# Designing a minibinder for an HTH crp-type protein

The target is an HTH crp-type domain-containing protein from Actinomycetes.

Target sequence: MSGLHFAAVNAEGIVADLDLLPAAYRVLLKLRAHSEPGGRIEIDQGTIAQMLGLSRTAVNAALRDLDLALLVKKQRAGVYQLNAMLAAYASPEDAIAAVKAMPKDERLNSTDFVDRYRRAVAAYQDQLAEKRRRRDDAKRRQNLKAVS

Starting binder: EPFTLRLKAYPTDNGDTVTIDLFVSKDGKTLSVKIRSGNDVKELTVPFSEDEEKNLMDFVARSLKDYLSDTEIIKEILDLVKRSVKAYKELAND

Modelled complex:
């Protein structure tokens, strides 16, 4: 059979409403274009950076944003998994089986999907702020020792 | 929020794409289909019932004949749409 492709394109409005980093949208679209049926992606971050003209730091931040949003998870180095509701499938049965297998709170159409993302971003920012405080306190203690 | 399934068909004869979007309303009571080829869009919304599924399937069949000449491709698309509607029902009961 020629040319038939089945894609589950759930809740693209929800993806827009997340208000991701701009680079995260670009990375998401590129990863979707390179995905296997079912959403598996084999690619390294350097290749993503080269393809999009982004720094490796920008790609890393984009991938973290996508992970916080439950849109793309790293399985291991060079292997990523799209959320089942963003992947393309060979059949509607495969699409529905994949969505049924995922946790309901990871489904894009779950009631608090956007709010959950905003809480995850806030928690991540708190973690970064705590790391920064620990570094600044260590530097302050070193400086007090040097003066004293 | 709305759950959408999209089927993309890439007919080899004319090079145009046909997309078919199926969505169920937030309250689960209506089923919509949107068929797009280039700038042309055809859309139907029906109550989510077995009688109205036939009307939706007839609409899809008539609409596809405007864009596709290969009857075997049309039959396969219609089968996929019918299976997609069944899959929506199964997911809604999950």
């Amino acid at each position: 059979m020629s040319g038939l492709h089945f894609a589950a394109v759930n809740a693209e409005g929800i993806v827009a409403d997340l208000d991701l980093l701009p680079a995260a949208y670009r990375v998401l679209l590129k990863l979707r274009a390179h995905s296997e049926p079912g959403g598996r992606i084999e690619i390294d971050q350097g290749t993503i950076a080269q393809m999009l003209g982004l720094s490796r730091t920008a790609v890393n931040a984009a991938l973290r944003d996508l992970d916080l949003a439950l849109l793309v998870k790293k399985q291991r180095a060079g292997v990523y998994q799209l959320n089942a509701m963003l992947a393309a499938y060979a059949s509607p049965e495969d699409a529905i089986a994949a969505v049924k297998a995922m946790p309901k709170d990871e489904r894009l159409n779950s009631t608090d999907f956007v709010d959950r993302y905003r809480r995850a971003v806030a928690a991540y920012q708190d973690q970064l702020a705590e790391k920064r405080r620990r570094r600044d306190d260590a530097k302050r203690r070193q400086n007090l020792k040097a003066v004293s | 929020e709305p759950f959408t399934l999209r089927l993309k068909a890439y007919p080899t004869d004319n090079g145009d794409t046909v997309t078919i979007d199926l969505f169920v309303s937030k309250d689960g009571k209506t089923l919509s289909v949107k068929i797009r080829s280039g700038n042309d869009v055809k859309e139907l919304t029906v109550p989510f019932s077995e009688d109205e599924e036939k009307n939706l399937m007839d609409f899809v069949a008539r609409s596809l004949k405007d864009y596709l000449s290969d009857t075997e491709i049309i039959k396969e698309i219609l089968d996929l749409v019918k299976r997609s509607v069944k899959a929506y029902k199964e997911l809604a009961n999950d």

Every structure and effect on binding here is a model's prediction, plausible but unmeasured.

## 1. What happens on changing binder Leu80 to Phe?

Result: The model rates binding less likely. Leu80, on the binder's second helix, rests against target Pro92, but with Phe the binder has no reliable placement. The larger, rigid ring may fit this spot poorly. The starting design remains the incumbent, the best so far.

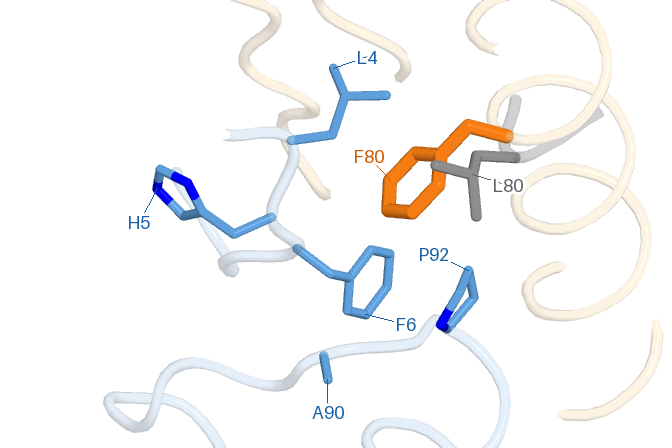
Leu80 to Phe near target Phe6 and Pro92, with the old side chain gray, the new one orange and target residues blue. In every panel, a dashed line is a polar contact in that particular model; the text counts only contacts that most of the models share.

## 2. What about binder Arg6 to Tyr, Leu7 to Asn and Glu76 to Tyr?

Result: This trio is less likely to bind, by the model, and is dropped. On the incumbent's first strand, Arg6 pairs backbones with target Ala7 and touches target Val9, while Leu7 meets target Phe6. Binder Glu76, on the second helix, touches target Leu4. The variant docks uncertainly, and no single substitution can be blamed.

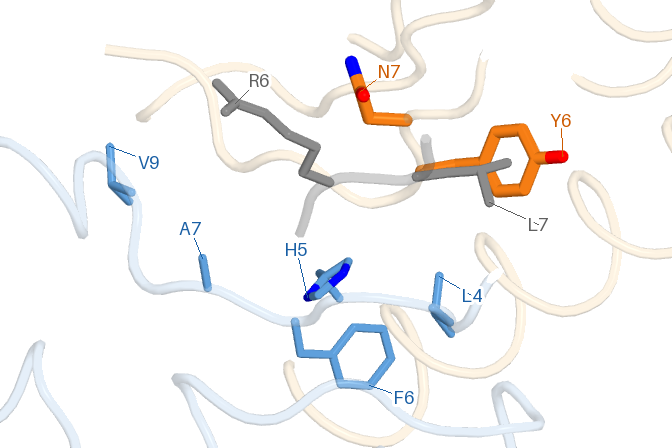
Arg6 to Tyr and Leu7 to Asn beside target Phe6, Ala7 and Val9.

## 3. Does binder Asp51 to Glu matter?

Result: Predicted binding is about as likely as before, so the incumbent stays. This first-helix position keeps its negative charge, and neither side chain steadily touches the target. Elsewhere, binder Leu91 loses contact with target Val99 at no apparent cost.

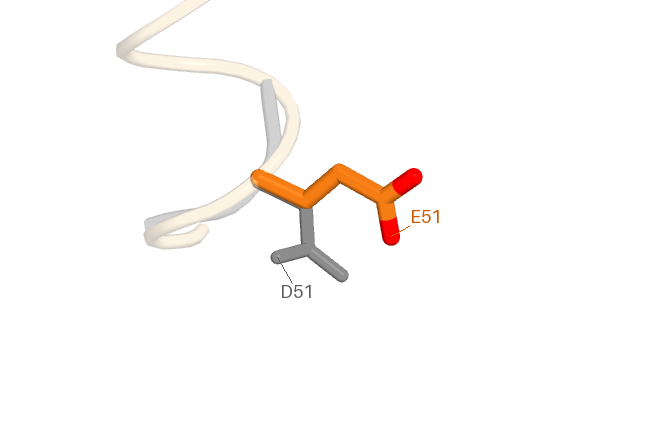
Asp51 to Glu, with the old binder overlaid on the new pose and no target residue close enough to draw.

## 4. How do binder Glu72 to Phe and Asp94 to Asn fare?

Result: Binding becomes less likely in the model, and both are discarded. Glu72, on the second helix, has no stable target contact, whereas terminal Asp94 touches target Lys100 and forms a salt bridge with target Arg107. The variant has no dependable pose. Losing either charge or adding the hydrophobic ring could be responsible.

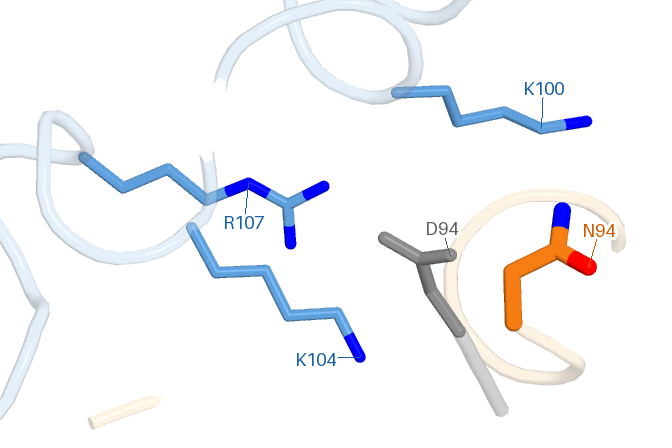
Asp94 to Asn near target Lys100, Lys104 and Arg107.

## 5. What follows from binder Pro2 to Ile, Leu7 to Phe and Leu80 to Phe?

Result: The model finds this design less likely to bind than the incumbent, which stays. Pro2, in the opening loop, has no lasting partner, while Leu7 and Leu80 meet target Phe6 and Pro92, respectively. No convincing complex emerges, and step 1 suggests Phe80 alone could account for that.

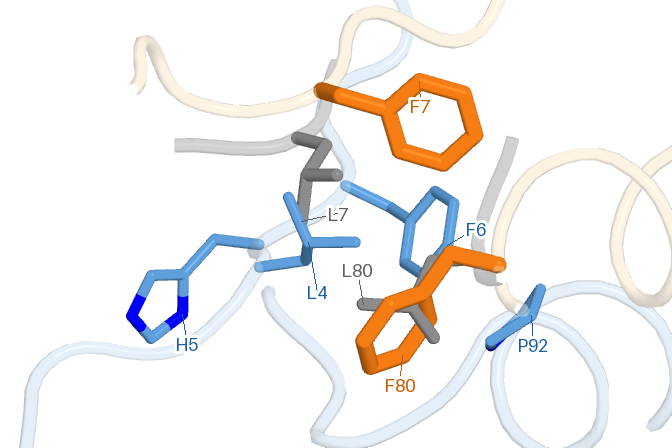
Leu80 to Phe and Leu7 to Phe near target Leu4, Phe6 and Pro92.

## 6. What if we change binder Arg83 to Tyr and Ser84 to Tyr?

Result: The predicted chance of binding falls, and neither is kept. On the second helix, Arg83 lies against target Pro92 and makes a salt bridge with target Glu93; Ser84 grazes target Phe6 and Pro92. The variant's placement is uncertain, perhaps because the charge pair is gone or two rings crowd the helix face.

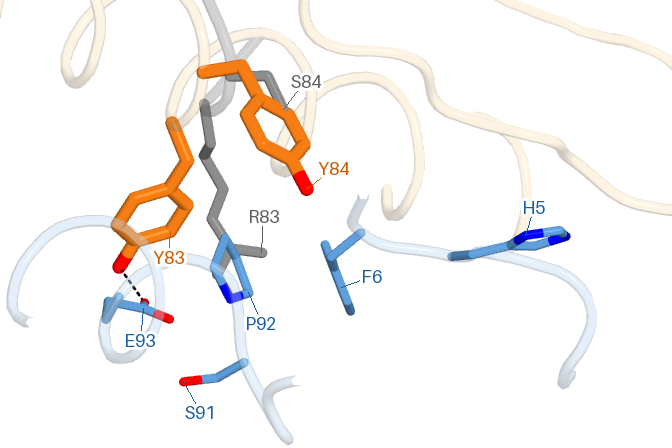
Arg83 to Tyr and Ser84 to Tyr beside target Phe6, Pro92 and Glu93.

## 7. How does binder Leu80 to Phe combine with Ala87 to Ile?

Result: By the model, the pair is less likely to bind, leaving the incumbent in place. Along the second helix, Leu80 meets target Pro92 and Ala87 meets target Ile96. Enlarging both gives no trustworthy pose, but Phe80 does that alone, so the effect of Ile87 is unknown.

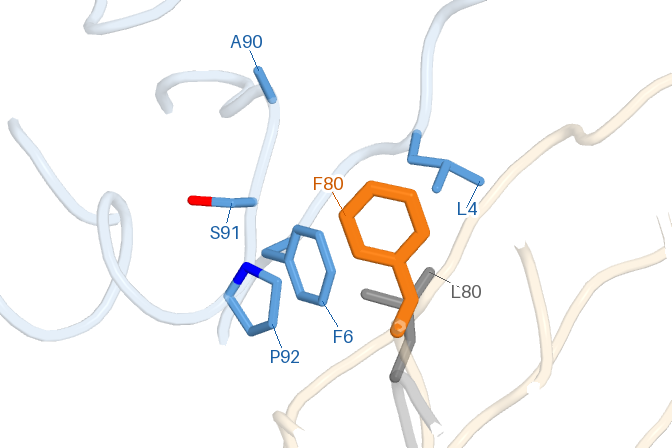
Leu80 to Phe near target Leu4, Phe6 and Pro92.

## 8. What does binder Ser84 to Leu do?

Result: It makes modelled binding less likely and is set aside. Serine only brushes target Phe6 and Pro92, yet leucine leaves the docking unresolved. Alongside step 6, this suggests that a light contact need not mean room for a bigger side chain.

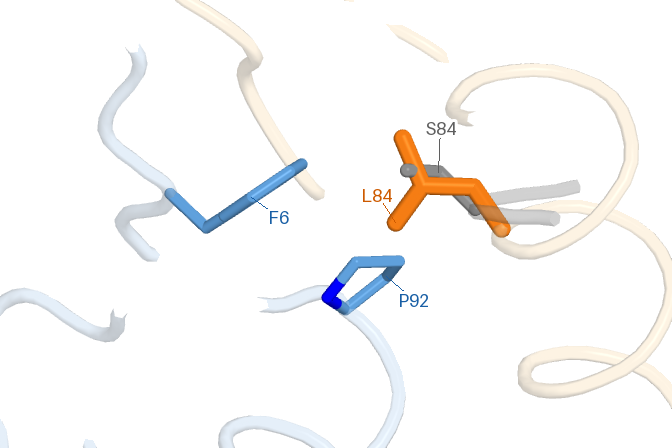
Ser84 to Leu beside target Phe6 and Pro92.

## 9. What comes of binder Pro2 to Gly?

Result: The design is more likely to bind, by the model, and becomes the incumbent. Proline has no steady contact, while glycine just reaches target Asn109. Binder Asp94 also loses its salt bridge with target Arg107. These contacts hardly explain the gain, though glycine's flexibility may help the loop settle.

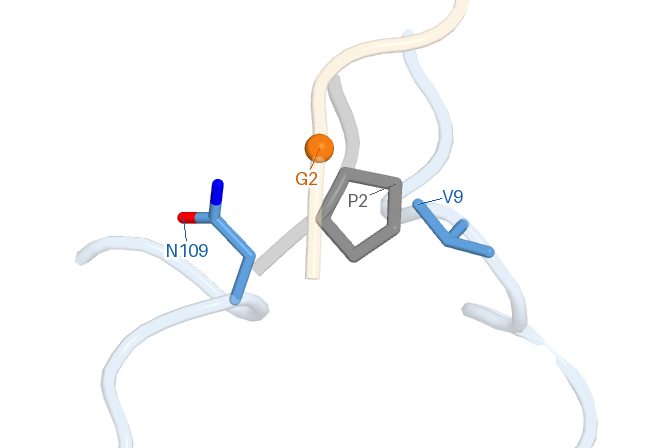
Pro2 to Gly near target Val9 and Asn109, with the old binder overlaid on the new pose.

## 10. What about binder Thr4 to Asp with Leu80 to Glu?

Result: Binding is predicted to be less likely, so the Gly2 incumbent stands. There, first-strand Thr4 skims target Ala8 and Val9, and Leu80 sits against target Pro92. The variant finds no clear placement, plausibly because both new charges face nonpolar surfaces that cannot replace the water around them.

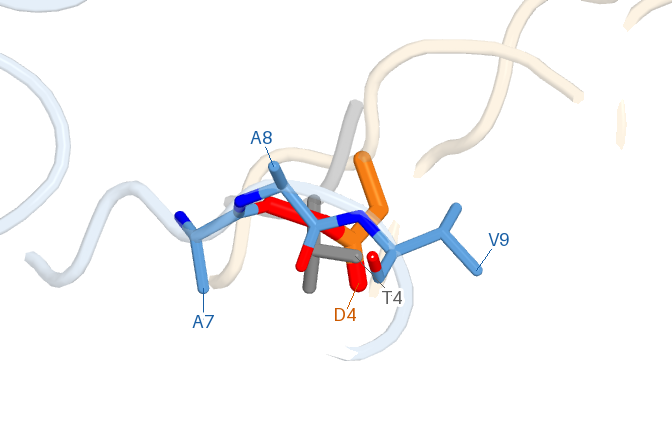
Thr4 to Asp beside target Ala7, Ala8 and Val9.

## 11. How do binder Leu7 to Gln and Tyr88 to Leu fare?

Result: The model judges binding more likely, and both carry forward. Leu7 has no persistent contact in the Gly2 design, whereas Gln7 lies against target Leu4. On the second helix, Leu88 touches target Ile96 more lightly than tyrosine does, and neighboring Ala87 gains target Pro92. Less bulk may let the helix settle, but neither substitution is tested alone.

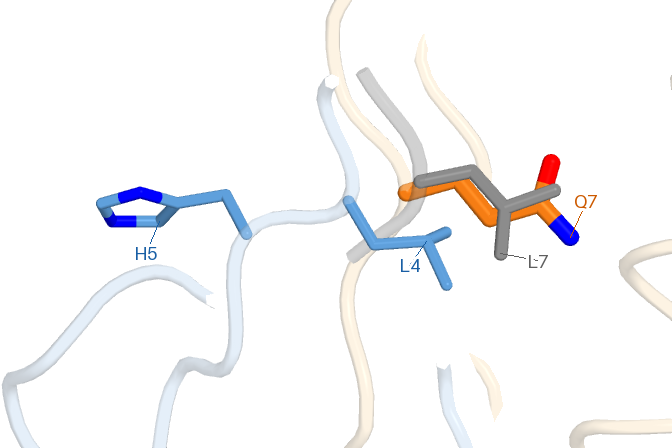
Leu7 to Gln beside target Leu4 and His5.

## 12. What happens with binder Lys8 to Thr, Tyr10 to Lys and Ile73 to Asp?

Result: Together they raise the predicted likelihood of binding, giving a new incumbent. Beforehand, Lys8 only skims target Ser2 through His5, and the other two lack stable contacts. Now strand residue Thr8 and loop residue Lys10 form backbone hydrogen bonds with target His5 and Ser2, respectively. Threonine's preference for strands may help.

On the second helix, Asp73 hydrogen-bonds to the backbone of target Met1, which binder Ile77 now touches. Binder Asp94 trades a salt bridge with target Lys104 for contact with target Lys100, and binder Phe3 loses target Asn109. Securing the target's N-terminus plausibly outweighs those losses.

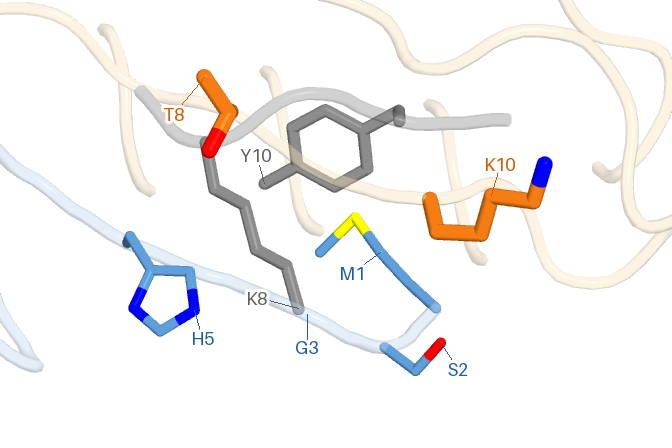
Lys8 to Thr and Tyr10 to Lys along target Met1, Ser2, Gly3 and His5.

## 13. What if we change binder Ser37 to Leu and Leu91 to Tyr?

Result: This version is more likely to bind in the model and takes over as incumbent. Position 37, on the third strand, has no steady target contact either way. On the second helix, Tyr91 keeps leucine's packing against target Ile96 and Val99 and adds a hydrogen bond to target Asn109. Binder Ala9 also gains target Leu4. Tyrosine's ring and hydroxyl seem suited to a hydrophobic patch with a polar rim, though Leu37 could contribute indirectly.

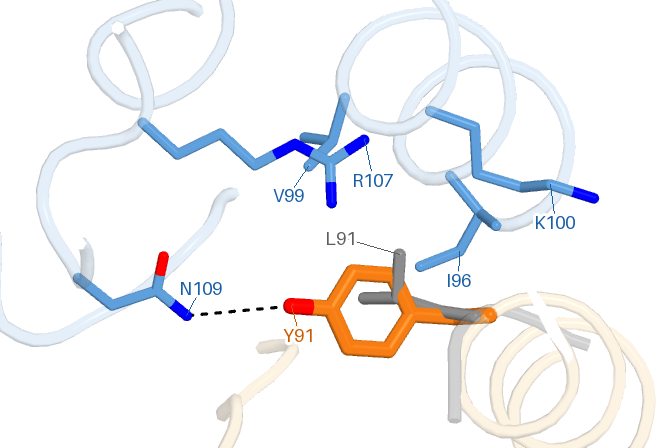
Leu91 to Tyr near target Ile96, Val99 and Asn109.

## 14. Does binder Glu76 to Ile matter?

Result: The modelled chance of binding is essentially unchanged, and Glu76 stays. Both side chains touch target Met1. Elsewhere, binder Arg83 loses target Pro92, and binder Asp94 loses the salt bridge with target Arg107 that the incumbent has regained. A more hydrophobic neighbor for methionine brings no evident net benefit.

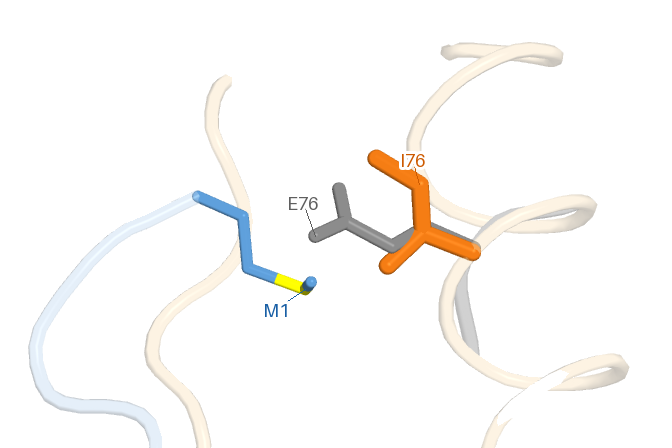
Glu76 to Ile beside target Met1.

## 15. What comes of binder Thr4 to Val, Leu80 to Phe and Glu90 to Asp?

Result: The model makes this design far less likely to bind, and it is dropped. Val4 touches target Ala7, Ala8 and Val9 but lacks threonine's backbone hydrogen bond with Val9. Phe80 keeps target Leu4 while trading target Phe6 for Pro92. Second-helix position 90 grazes target Lys100 either way.

Binder Leu5 and Ala87 gain packing, but Gln7 loses target Phe6, and Gly2 and Arg6 lose hydrogen bonds to target Asn109 and Ala7. New packing apparently cannot offset disrupted strand pairing, although individual contributions remain unclear.

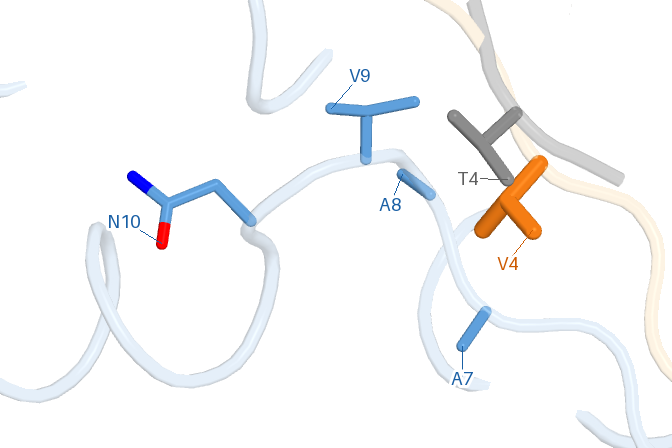
Thr4 to Val beside target Ala7, Ala8, Val9 and Asn10.

## What this target wants

The best design comes from step 13 and is far more likely to bind than the start, by the model. It carries Gly2, Gln7, Thr8, Lys10, Leu37, Asp73, Leu88 and Tyr91.

Final binder: EGFTLRQTAKPTDNGDTVTIDLFVSKDGKTLSVKIRLGNDVKELTVPFSEDEEKNLMDFVARSLKDYLSDTEDIKEILDLVKRSVKALKEYAND

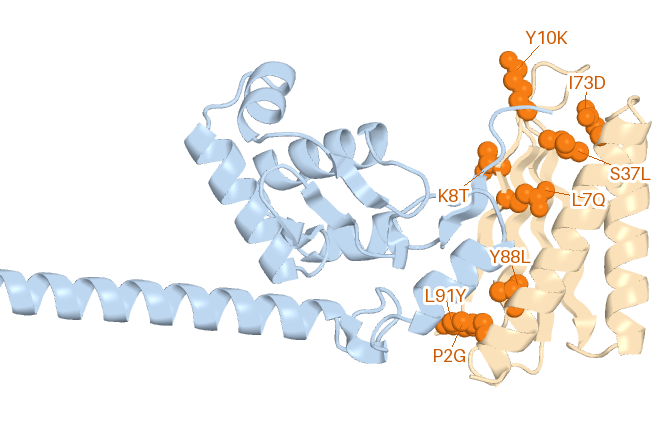
The final complex, with the target pale blue, the binder pale orange and side chains that differ from the start as orange spheres.

The predictions favor a strand paired with the target's N-terminal segment: binder Thr4, Arg6, Thr8 and Lys10 bond backbone to backbone with target Val9, Ala7, His5 and Ser2. Side chains here should probably support an extended shape, with flexible glycine at position 2.

They also favor nonpolar cover for target Ile96 from binder Phe3, Leu5, Ala87 and Tyr91, the last adding a hydrogen bond to target Asn109. Binder Leu80 supplies a medium-sized aliphatic contact for target Leu4 and Phe6, while binder Ala9 and Ile77 meet target Met1. Positive Arg83 and negative Asp94 on the binder complement target Glu93 and Arg107, though the latter bridge appears dispensable.

The predictions argue against Phe at binder position 80 and bulk at 84. More tentatively, since the substitutions come in groups, they discourage acids at 4 and 80, replacing Arg83, and trading backbone hydrogen bonds for extra packing.